Substitutions in an antibody Fv modelled against a Phytophthora RNase H-like domain-containing protein

The binder covered a largely helical surface and an adjoining loop, where small and hydrophobic side chains lay among lysines, arginines and a few acids. The target was a reverse transcriptase/retrotransposon-derived protein RNase H-like domain-containing protein from Phytophthora, possibly just one domain of it. Every structure and outcome described here was predicted computationally, not measured.

Target sequence: MEYLGHDLTPEGIQPTDRTVTAVKEFPTPTDEAAVRRFVALAGYYRKFMPGFGTKLAPLTKMLRKSAEWEWGAAQEEAFLWAKTRLSMKPVLIYPDYNLPFKLTTDASKVGLGAVLSQDQGRGDQPVASVV

Starting Fv: VH: EVKLEESGGGLVQPGGSMKLSCAASGFIFDFARMDWVRQSPEKGLEWVAEIEFELLDYATNYAESVKGRFTISRDDSRSVVYLQMNNLKPEDTGIYYCTGELYEYWGQGTTLTVSS VL: DIVLTQSPASLAVSLGQRATISCRASESVTKSRFQKLNWFQQKAGQPPKFLIYAASTLQSGVPARFSGSGSGTDFSLIIHPVEEDDTAVYFCQQYYTDPYTFGGGTKLEIK

In silico complex, binder last:
């Protein structure tokens, strides 16, 4: 069952195969425009990618005006990390009703929708999402 | 559908101030570079200012002709880009476009007229 | 600043023919084998529309009758075959170095 770009499973909610396919099938970038597109796409899924900013730094640093184009081991590692992380199909964590919840709505970016998140010590992670 | 909608233009006297806004939707604003570009019959298309996203430290840059007078800013929670324009000059007259993702997306523009 | 000189300033082309628009940069806009040059189309009363990046790569949704070529300092936009809908002003832009600059524009009219 698909819901806000996520599959409902007995273990929790995860990005749908359809919504994650764009990242998984993204070709190795060959220019800055492709890097910007990949970073934006992967960033949309950042709640499933702990350490996103640090792990993608080799790619985001290439977007600085002074940067020369470089696609070496660091860039390849960051690129593959993002693709691999989404393939790991993160699940919703069980809510801890003694901790605060955070509601995220994205009505202005991709349509109406909401994600309910909670920080149980590892940063905000989704506990539910609604169309 | 991507939408960029500028507002805040109008008539202002030299030395005055104006703030432009650009409401964005339909793309991943939080990871997009945003720019202001202006157009006049005398100077054509002229880049004015840019602002990067959070992971690039919201880095800004300005055309030399507006440096010190204009300030670009963004509010990611509202998906809005601003251009605060102070000490306006007749040379600043033109249509101001909000653009996103390295000029991939453009708004309809808002007209600024600086005249006594 | 890098000056982009477009030629001709205007041209009139019959339907189905070829239109060629030149853009010459005052210095090379090549960085690491990439040509840092964009092309835009602007129809009357509308904002610019992105056509081509990296001198020759068509933006998604741009018809194949548009093509770009060139390197270093000399670039061309080619429209073939020209259609009625192509009436517009066309601009080149360099994004090699700050400040990013635009050409003066070339007006294309269909006879």
């Amino acid at each position: 069952m698909e819901y806000l770009g996520h599959d409902l499973t007995p273990e929790g909610i995860q990005p749908t195969d359809r919504t994650v396919t764009a990242v998984k099938e993204f070709p190795t970038p060959t220019d800055e425009a492709a890097v910007r597109r990949f970073v934006a796409l992967a960033g949309y899924y950042r709640k499933f990618m702990p350490g996103f900013g640090t792990k993608l730094a080799p790619l985001t640093k290439m977007l600085r005006k002074s940067a020369e184009w470089e696609w070496g081991a660091a860039q390849e590692e960051a690129f593959l990390w993002a693709k691999t992380r989404l393939s790991m199909k993160p699940v919703l964590i069980y809510p801890d009703y003694n901790l605060p919840f955070k509601l995220t709505t994205d009505a202005s970016k991709v349509g109406l929708g909401a994600v309910l998140s909670q920080d149980q010590g590892r940063g905000d992670q989704p506990v539910a999402s609604v169309v | 559908e991507v939408k960029l909608e500028e507002s805040g233009g109008g008539l202002v006297q030299p030395g005055g101030s104006m703030k432009l806004s650009c409401a964005a939707s339909g793309f991943i604003f939080d990871f997009a570079r945003m720019d202001w570009v202006r157009q006049s019959p005398e100077k054509g298309l002229e880049w004015v200012a840019e602002i990067e996203f959070e992971l690039l430290d919201y880095a800004t840059n300005y055309a030399e002709s507006v440096k010190g007078r204009f300030t670009i800013s963004r509010d990611d929670s509202r998906s809005v880009v601003y251009l605060q324009m102070n000490n306006l000059k007749p040379e600043d007259t033109g249509i101001y476009y909000c653009t996103g993702e390295l000029y991939e997306y453009w708004g309809q523009g808002t007209t600024l007229t600086v005249s006594s | 600043d890098i000056v982009l000189t477009q030629s001709p300033a205007s041209l009139a082309v019959s339907l189905g023919q070829r239109a060629t628009i030149s853009c010459r940069a005052s210095e090379s806009v090549t960085k690491s084998r990439f040509q840092k040059l964009n092309w835009f189309q602007q129809k009357a009363g509308q904002p610019p529309k992105f056509l081509i990046y990296a001198a020759s790569t068509l933006q998604s949704g741009v018809p194949a009758r548009f093509s770009g070529s060139g390197s270093g300092t000399d670039f061309s936009l080619i429209i073939h075959p020209v259609e009625e809908d192509d009436t517009a002003v066309y601009f080149c832009q360099q994004y090699y170095t700050d400040p990013y600059t635009f050409g003066g524009g070339t007006k294309l009219e269909i006879k």

Binder residues are marked HC (heavy chain) or LC (light chain) and numbered sequentially along each; unmarked residues are the target's. Each candidate was made from, and compared with, the best design so far.

1. HC L55->R made the modelled interaction much weaker. The CDR-H2 leucine had rested against F52 and G53, and the candidate could not be placed reliably. A long, charged side chain probably suited this nonpolar patch poorly.

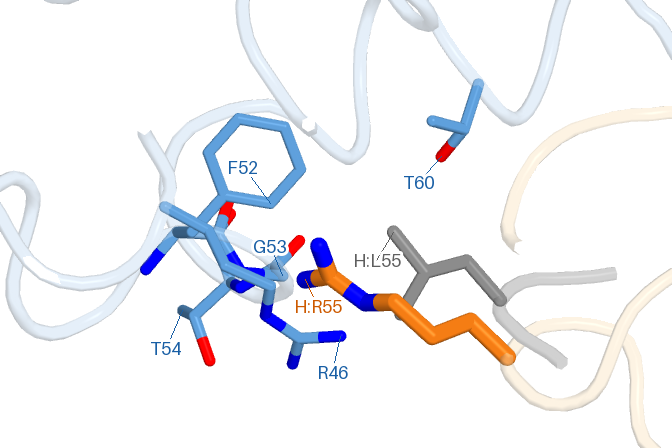
HC L55->R overlaid on the earlier pose near F52 and G53, with the old side chain gray, the new one orange and target residues blue. Only one of the repeated predictions is pictured each time, with dashes for its possible hydrogen bonds; the text follows the consensus of the predictions, so the two can differ.

2. With HC F31->H/HC D57->L, predicted affinity was far lower. The CDR-H1 phenylalanine had packed against A40, G43, R46 and F52, while the CDR-H2 aspartate paired with R64. No dependable pose emerged, and either the more polar ring or the missing charge could have been responsible.

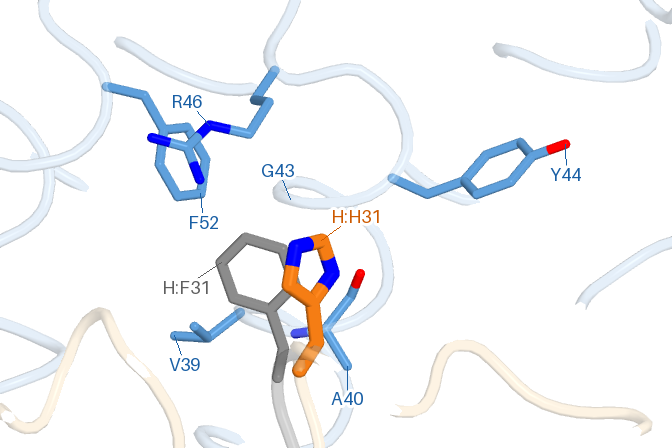
HC F31->H overlaid on the earlier pose beside A40, G43, R46 and F52.

3. HC I28->N/HC E101->F scored above the starting design and was carried forward. In CDR-H1, the asparagine kept the isoleucine's contact with Y44 and hydrogen-bonded to the A40 backbone. In CDR-H3, a glutamate that had only grazed A40 gave way to a ring lying against R36, R37 and A40. Elsewhere, HC E54 paired with R46 and HC D76 formed a backbone hydrogen bond with K109. Both substitutions plausibly helped.

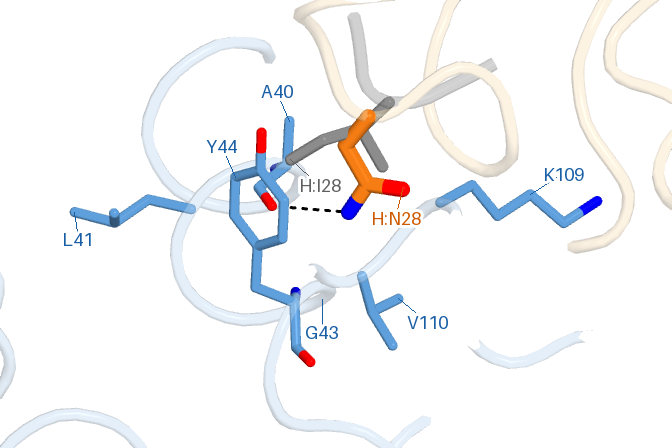
HC I28->N near A40 and Y44.

4. The modelled interaction weakened sharply with HC F27->W/LC Y100->F, leaving no trustworthy pose. HC F27 had scarcely reached Y44 and K109, whereas LC Y100 in CDR-L3 had hydrogen-bonded to K65. Extra bulk in CDR-H1 or loss of a polar partner for the lysine might have been the cause.

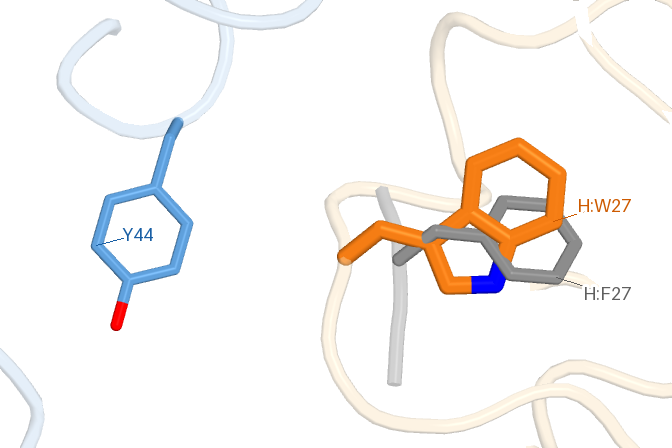
HC F27->W beside Y44.

5. HC F27->D scored far below the best design so far. The aspartate made no persistent target contact. Although HC L102 gained packing on A33, the links from HC D30 and HC D76 to K109 and from HC E54 to R46 disappeared. The phenylalanine may therefore have supported the shape of CDR-H1.

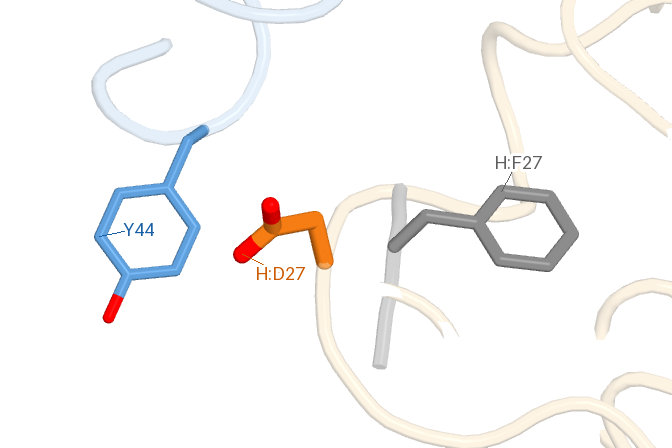
HC F27->D beside Y44.

6. For HC F31->N/HC R33->M, predicted affinity was much lower and the pose uncertain. Methionine removed a positive charge close to R36 and K65, in principle a relief, but asparagine removed the ring against A40, G43, R46 and F52. The lost ring seemed the likelier cause, though it was not tested alone.

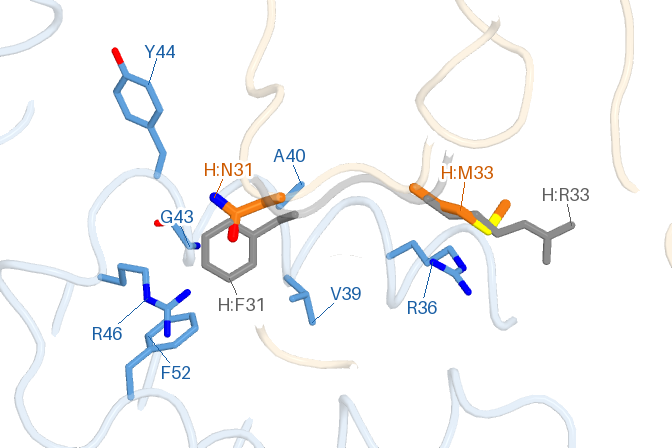
HC F31->N/HC R33->M near R36, A40, G43, R46 and F52.

7. LC F34->I left predicted affinity about unchanged and was not retained. The CDR-L1 phenylalanine had covered T30, D31 and W69; isoleucine only brushed the first two, and LC K31 lost its hydrogen bond to the A67 backbone. These contacts apparently contributed little.

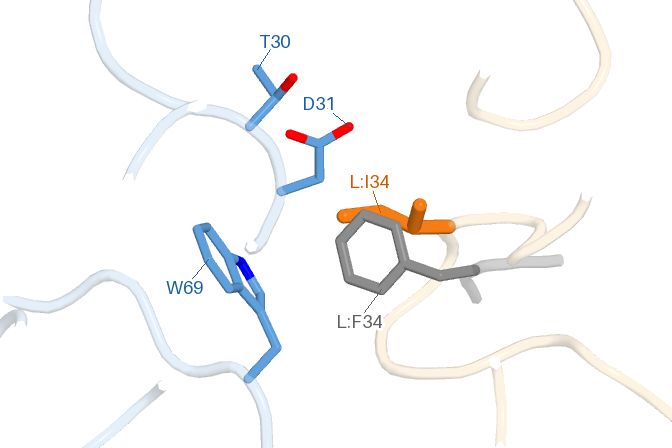
LC F34->I beside T30, D31 and W69.

8. HC F101->L/LC F34->M scored level with the best design so far, which remained in place. Leucine kept R36 but gave up R37 and A40, and methionine kept D31 and W69 but not T30. New packing of HC N28 on A40 and HC L102 on A33 may have compensated. Neither position seemed to require an aromatic ring.

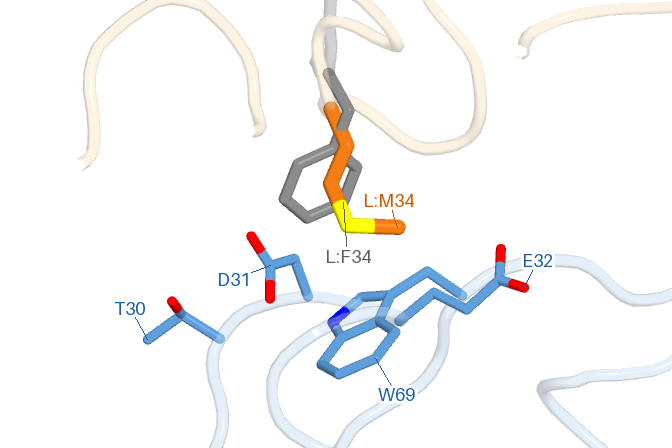
LC F34->M beside T30, D31 and W69.

9. HC G26->S/HC D57->S gave a far weaker modelled interaction, with no reliable placement. The glycine had no lasting target contact, but the aspartate had formed a salt bridge with R64. Losing that charge, or glycine's backbone freedom at the start of CDR-H1, could explain the result.

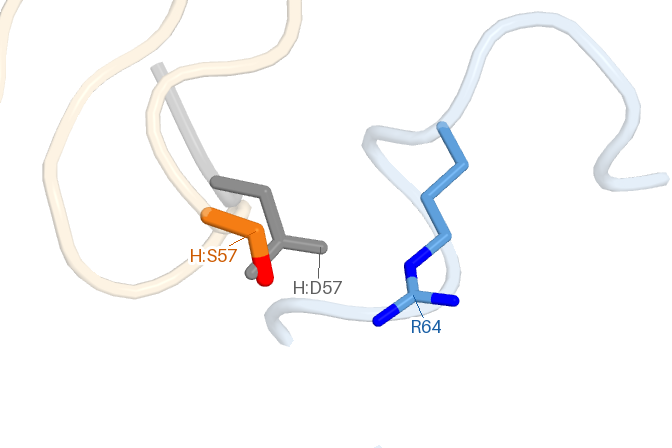
HC D57->S near R64.

10. Predicted affinity was higher with HC R33->N/LC D98->Y, which became the best design so far. The arginine had sat close to R36 and K65, both also positive, whereas the neutral asparagine lightly touched K65. Tyrosine in CDR-L3 packed on K65 but gave up the aspartate's salt bridge, and HC E52 switched its pairing from R36 to K65. LC K36 paired with E32, and HC N28 added a backbone hydrogen bond with Y44. Reduced repulsion was a plausible reason, although the substitutions were not separated.

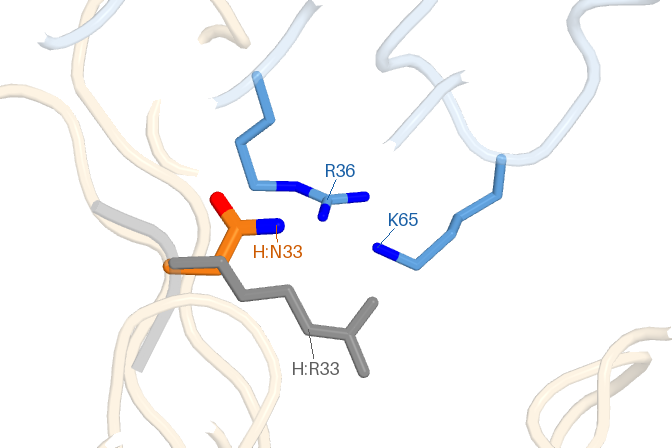
HC R33->N near R36 and K65.

11. HC F31->L/HC D57->I scored far below the new reference and yielded no credible pose. Leucine was hydrophobic but may have been too small for the surface formed by V39, A40, G43, R46 and F52. Isoleucine also could not pair with R64, so the cause remained ambiguous.

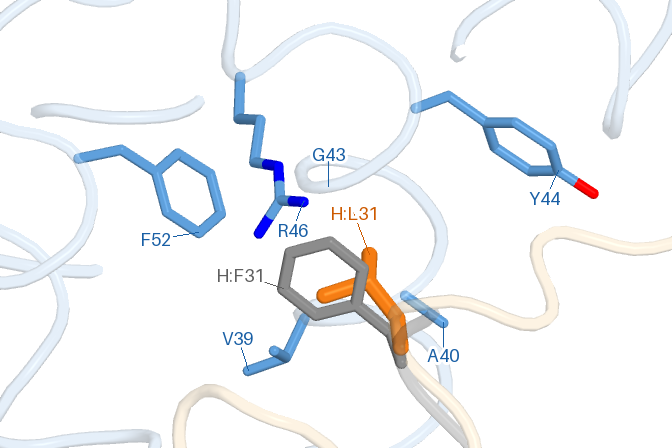
HC F31->L overlaid on the earlier pose beside V39, A40, G43, R46 and F52.

12. HC N28->D alone made predicted affinity much lower, and the pose became unreliable. Asparagine had contacted Y44 and hydrogen-bonded to the A40 backbone. Aspartate is similar in shape but cannot donate that bond, and probably placed a negative charge beside a carbonyl oxygen, a penalty the original isoleucine would also have avoided.

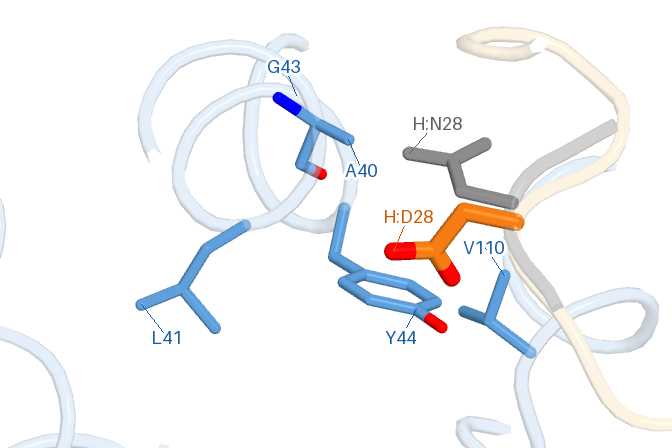
HC N28->D overlaid on the earlier pose near A40 and Y44.

13. The modelled interaction became much weaker with HC D30->S/HC L56->F. Serine lost the aspartate's salt bridge to K109. Phenylalanine kept the leucine's contacts with L63 and R64 and added T60, but the HC D57 pairing with R64 and the HC E52 pairing with K65 broke. The added packing seemingly could not offset the lost ion pairs.

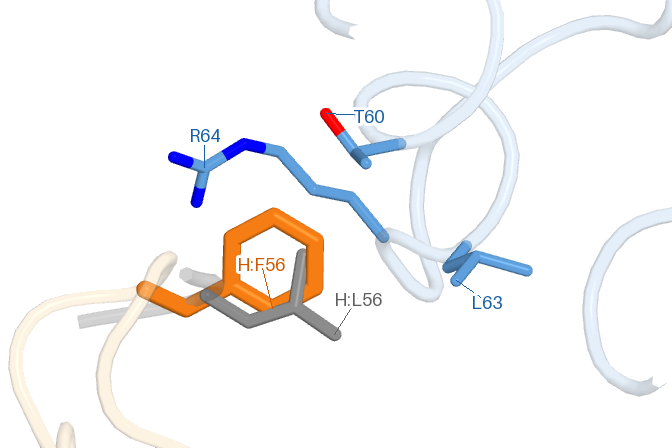
HC L56->F beside T60, L63 and R64.

14. HC D57->G/LC K31->Y scored far below the best design so far and could not be positioned with confidence. Glycine offered no charge to R64, and tyrosine replaced a CDR-L1 lysine that had hydrogen-bonded to the backbone of K65 and A67. Either loss might have loosened the hold on this target loop.

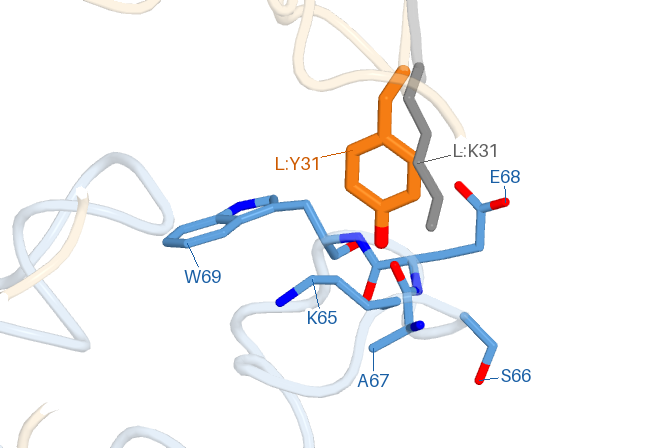
LC K31->Y overlaid on the earlier pose near K65, A67 and E68.

15. With LC Y100->D, the modelled interaction grew stronger, and the substitution was kept. Tyrosine by then only packed against K65; aspartate preserved that contact and added a salt bridge. HC D35 also paired with K65 as HC E52 let go, HC E50 packed against the lysine, and HC N33 hydrogen-bonded to the L63 backbone. An acidic pocket around K65 probably explained the gain.

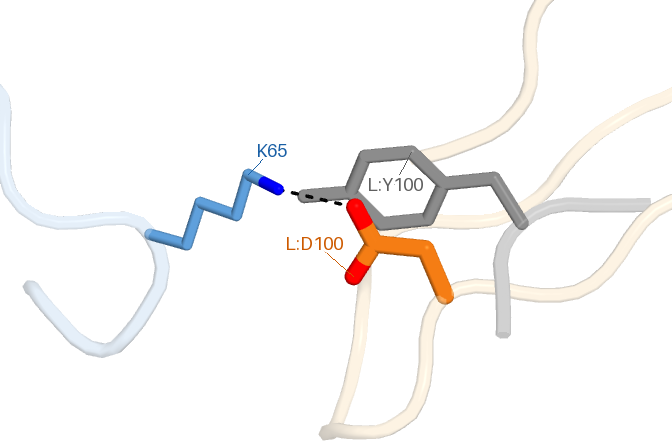
LC Y100->D beside K65.

16. Predicted affinity was far lower for HC G26->S/HC L56->I. Serine just reached S108, and isoleucine added T60 to the leucine's contacts with L63 and R64. However, the backbone hydrogen bonds of HC N28 with Y44 and HC N33 with L63 were lost, as was packing of HC F53 on T60. Either substitution may have shifted its loop.

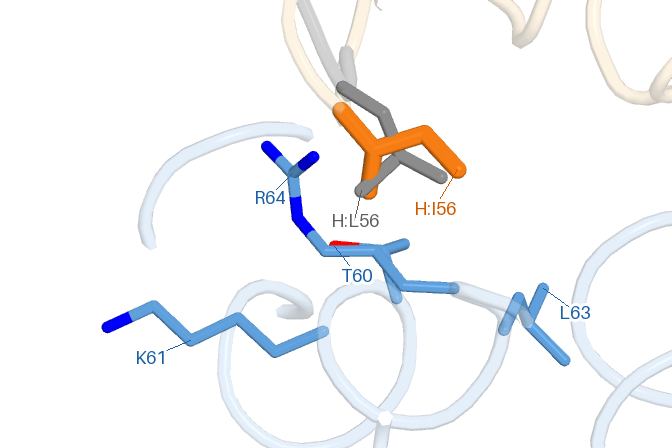
HC L56->I beside T60, L63 and R64.

17. HC E104->Q scored about the same as the best design so far and was not adopted. Neutralising this CDR-H3 glutamate removed its salt bridge to R37, and HC F101 also lost contact with that arginine. R37 thus appeared to matter little.

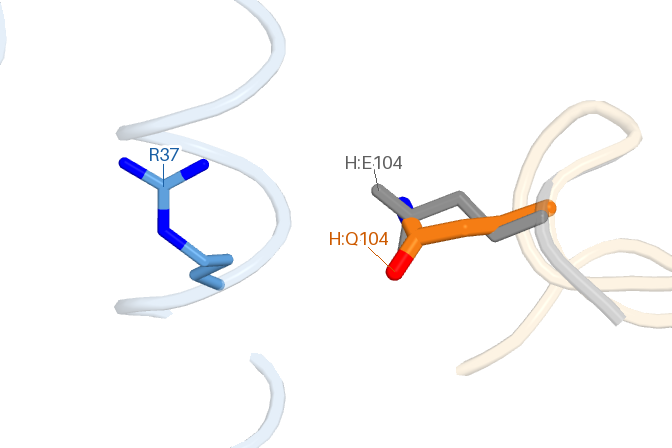
HC E104->Q near R37.

Candidate 15 was the best design overall, combining HC I28->N/HC R33->N/HC E101->F/LC D98->Y/LC Y100->D. It scored far above the starting design, with a confidently predicted interface.

Final Fv: VH: EVKLEESGGGLVQPGGSMKLSCAASGFNFDFANMDWVRQSPEKGLEWVAEIEFELLDYATNYAESVKGRFTISRDDSRSVVYLQMNNLKPEDTGIYYCTGFLYEYWGQGTTLTVSS VL: DIVLTQSPASLAVSLGQRATISCRASESVTKSRFQKLNWFQQKAGQPPKFLIYAASTLQSGVPARFSGSGSGTDFSLIIHPVEEDDTAVYFCQQYYTYPDTFGGGTKLEIK

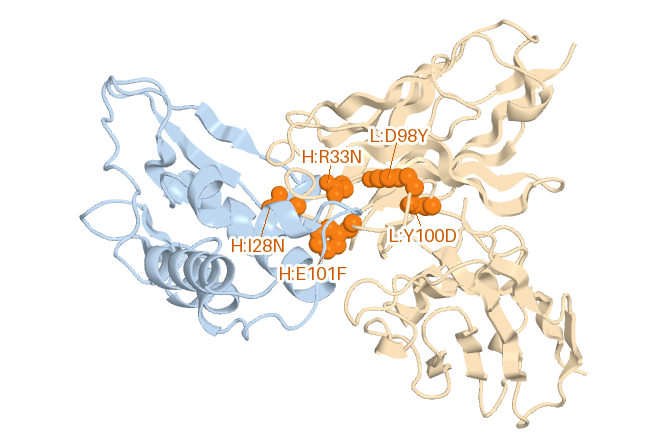
The final complex, with the target pale blue, the binder pale orange and side chains that differ from the start as orange spheres.

The predictions favored surrounding K65 with acids (HC D35, LC D100) and aromatic side chains (LC Y95, LC Y98, HC Y103), with a neutral residue at HC 33. Along the helical face, they favored a neutral hydrogen-bond donor at HC 28 for the A40 backbone, a hydrophobic residue at HC 101 against R36, and leucine at HC 55 against F52 and G53. They also favored retaining HC F31 against A40, G43, R46 and F52, HC L56 against L63 and R64, and HC G26, HC D30 and HC D57, although these were only ever changed alongside another residue. Acids faced R46, R64 and K109 in the final model, where HC E52 rather than HC D57 paired with R64. LC 34 and HC 104 tolerated the changes tried. The clearest things to avoid were arginine at HC 55 and aspartate at HC 27 or HC 28: on this basic surface, negative charge appeared useful where it met a positive partner such as K65.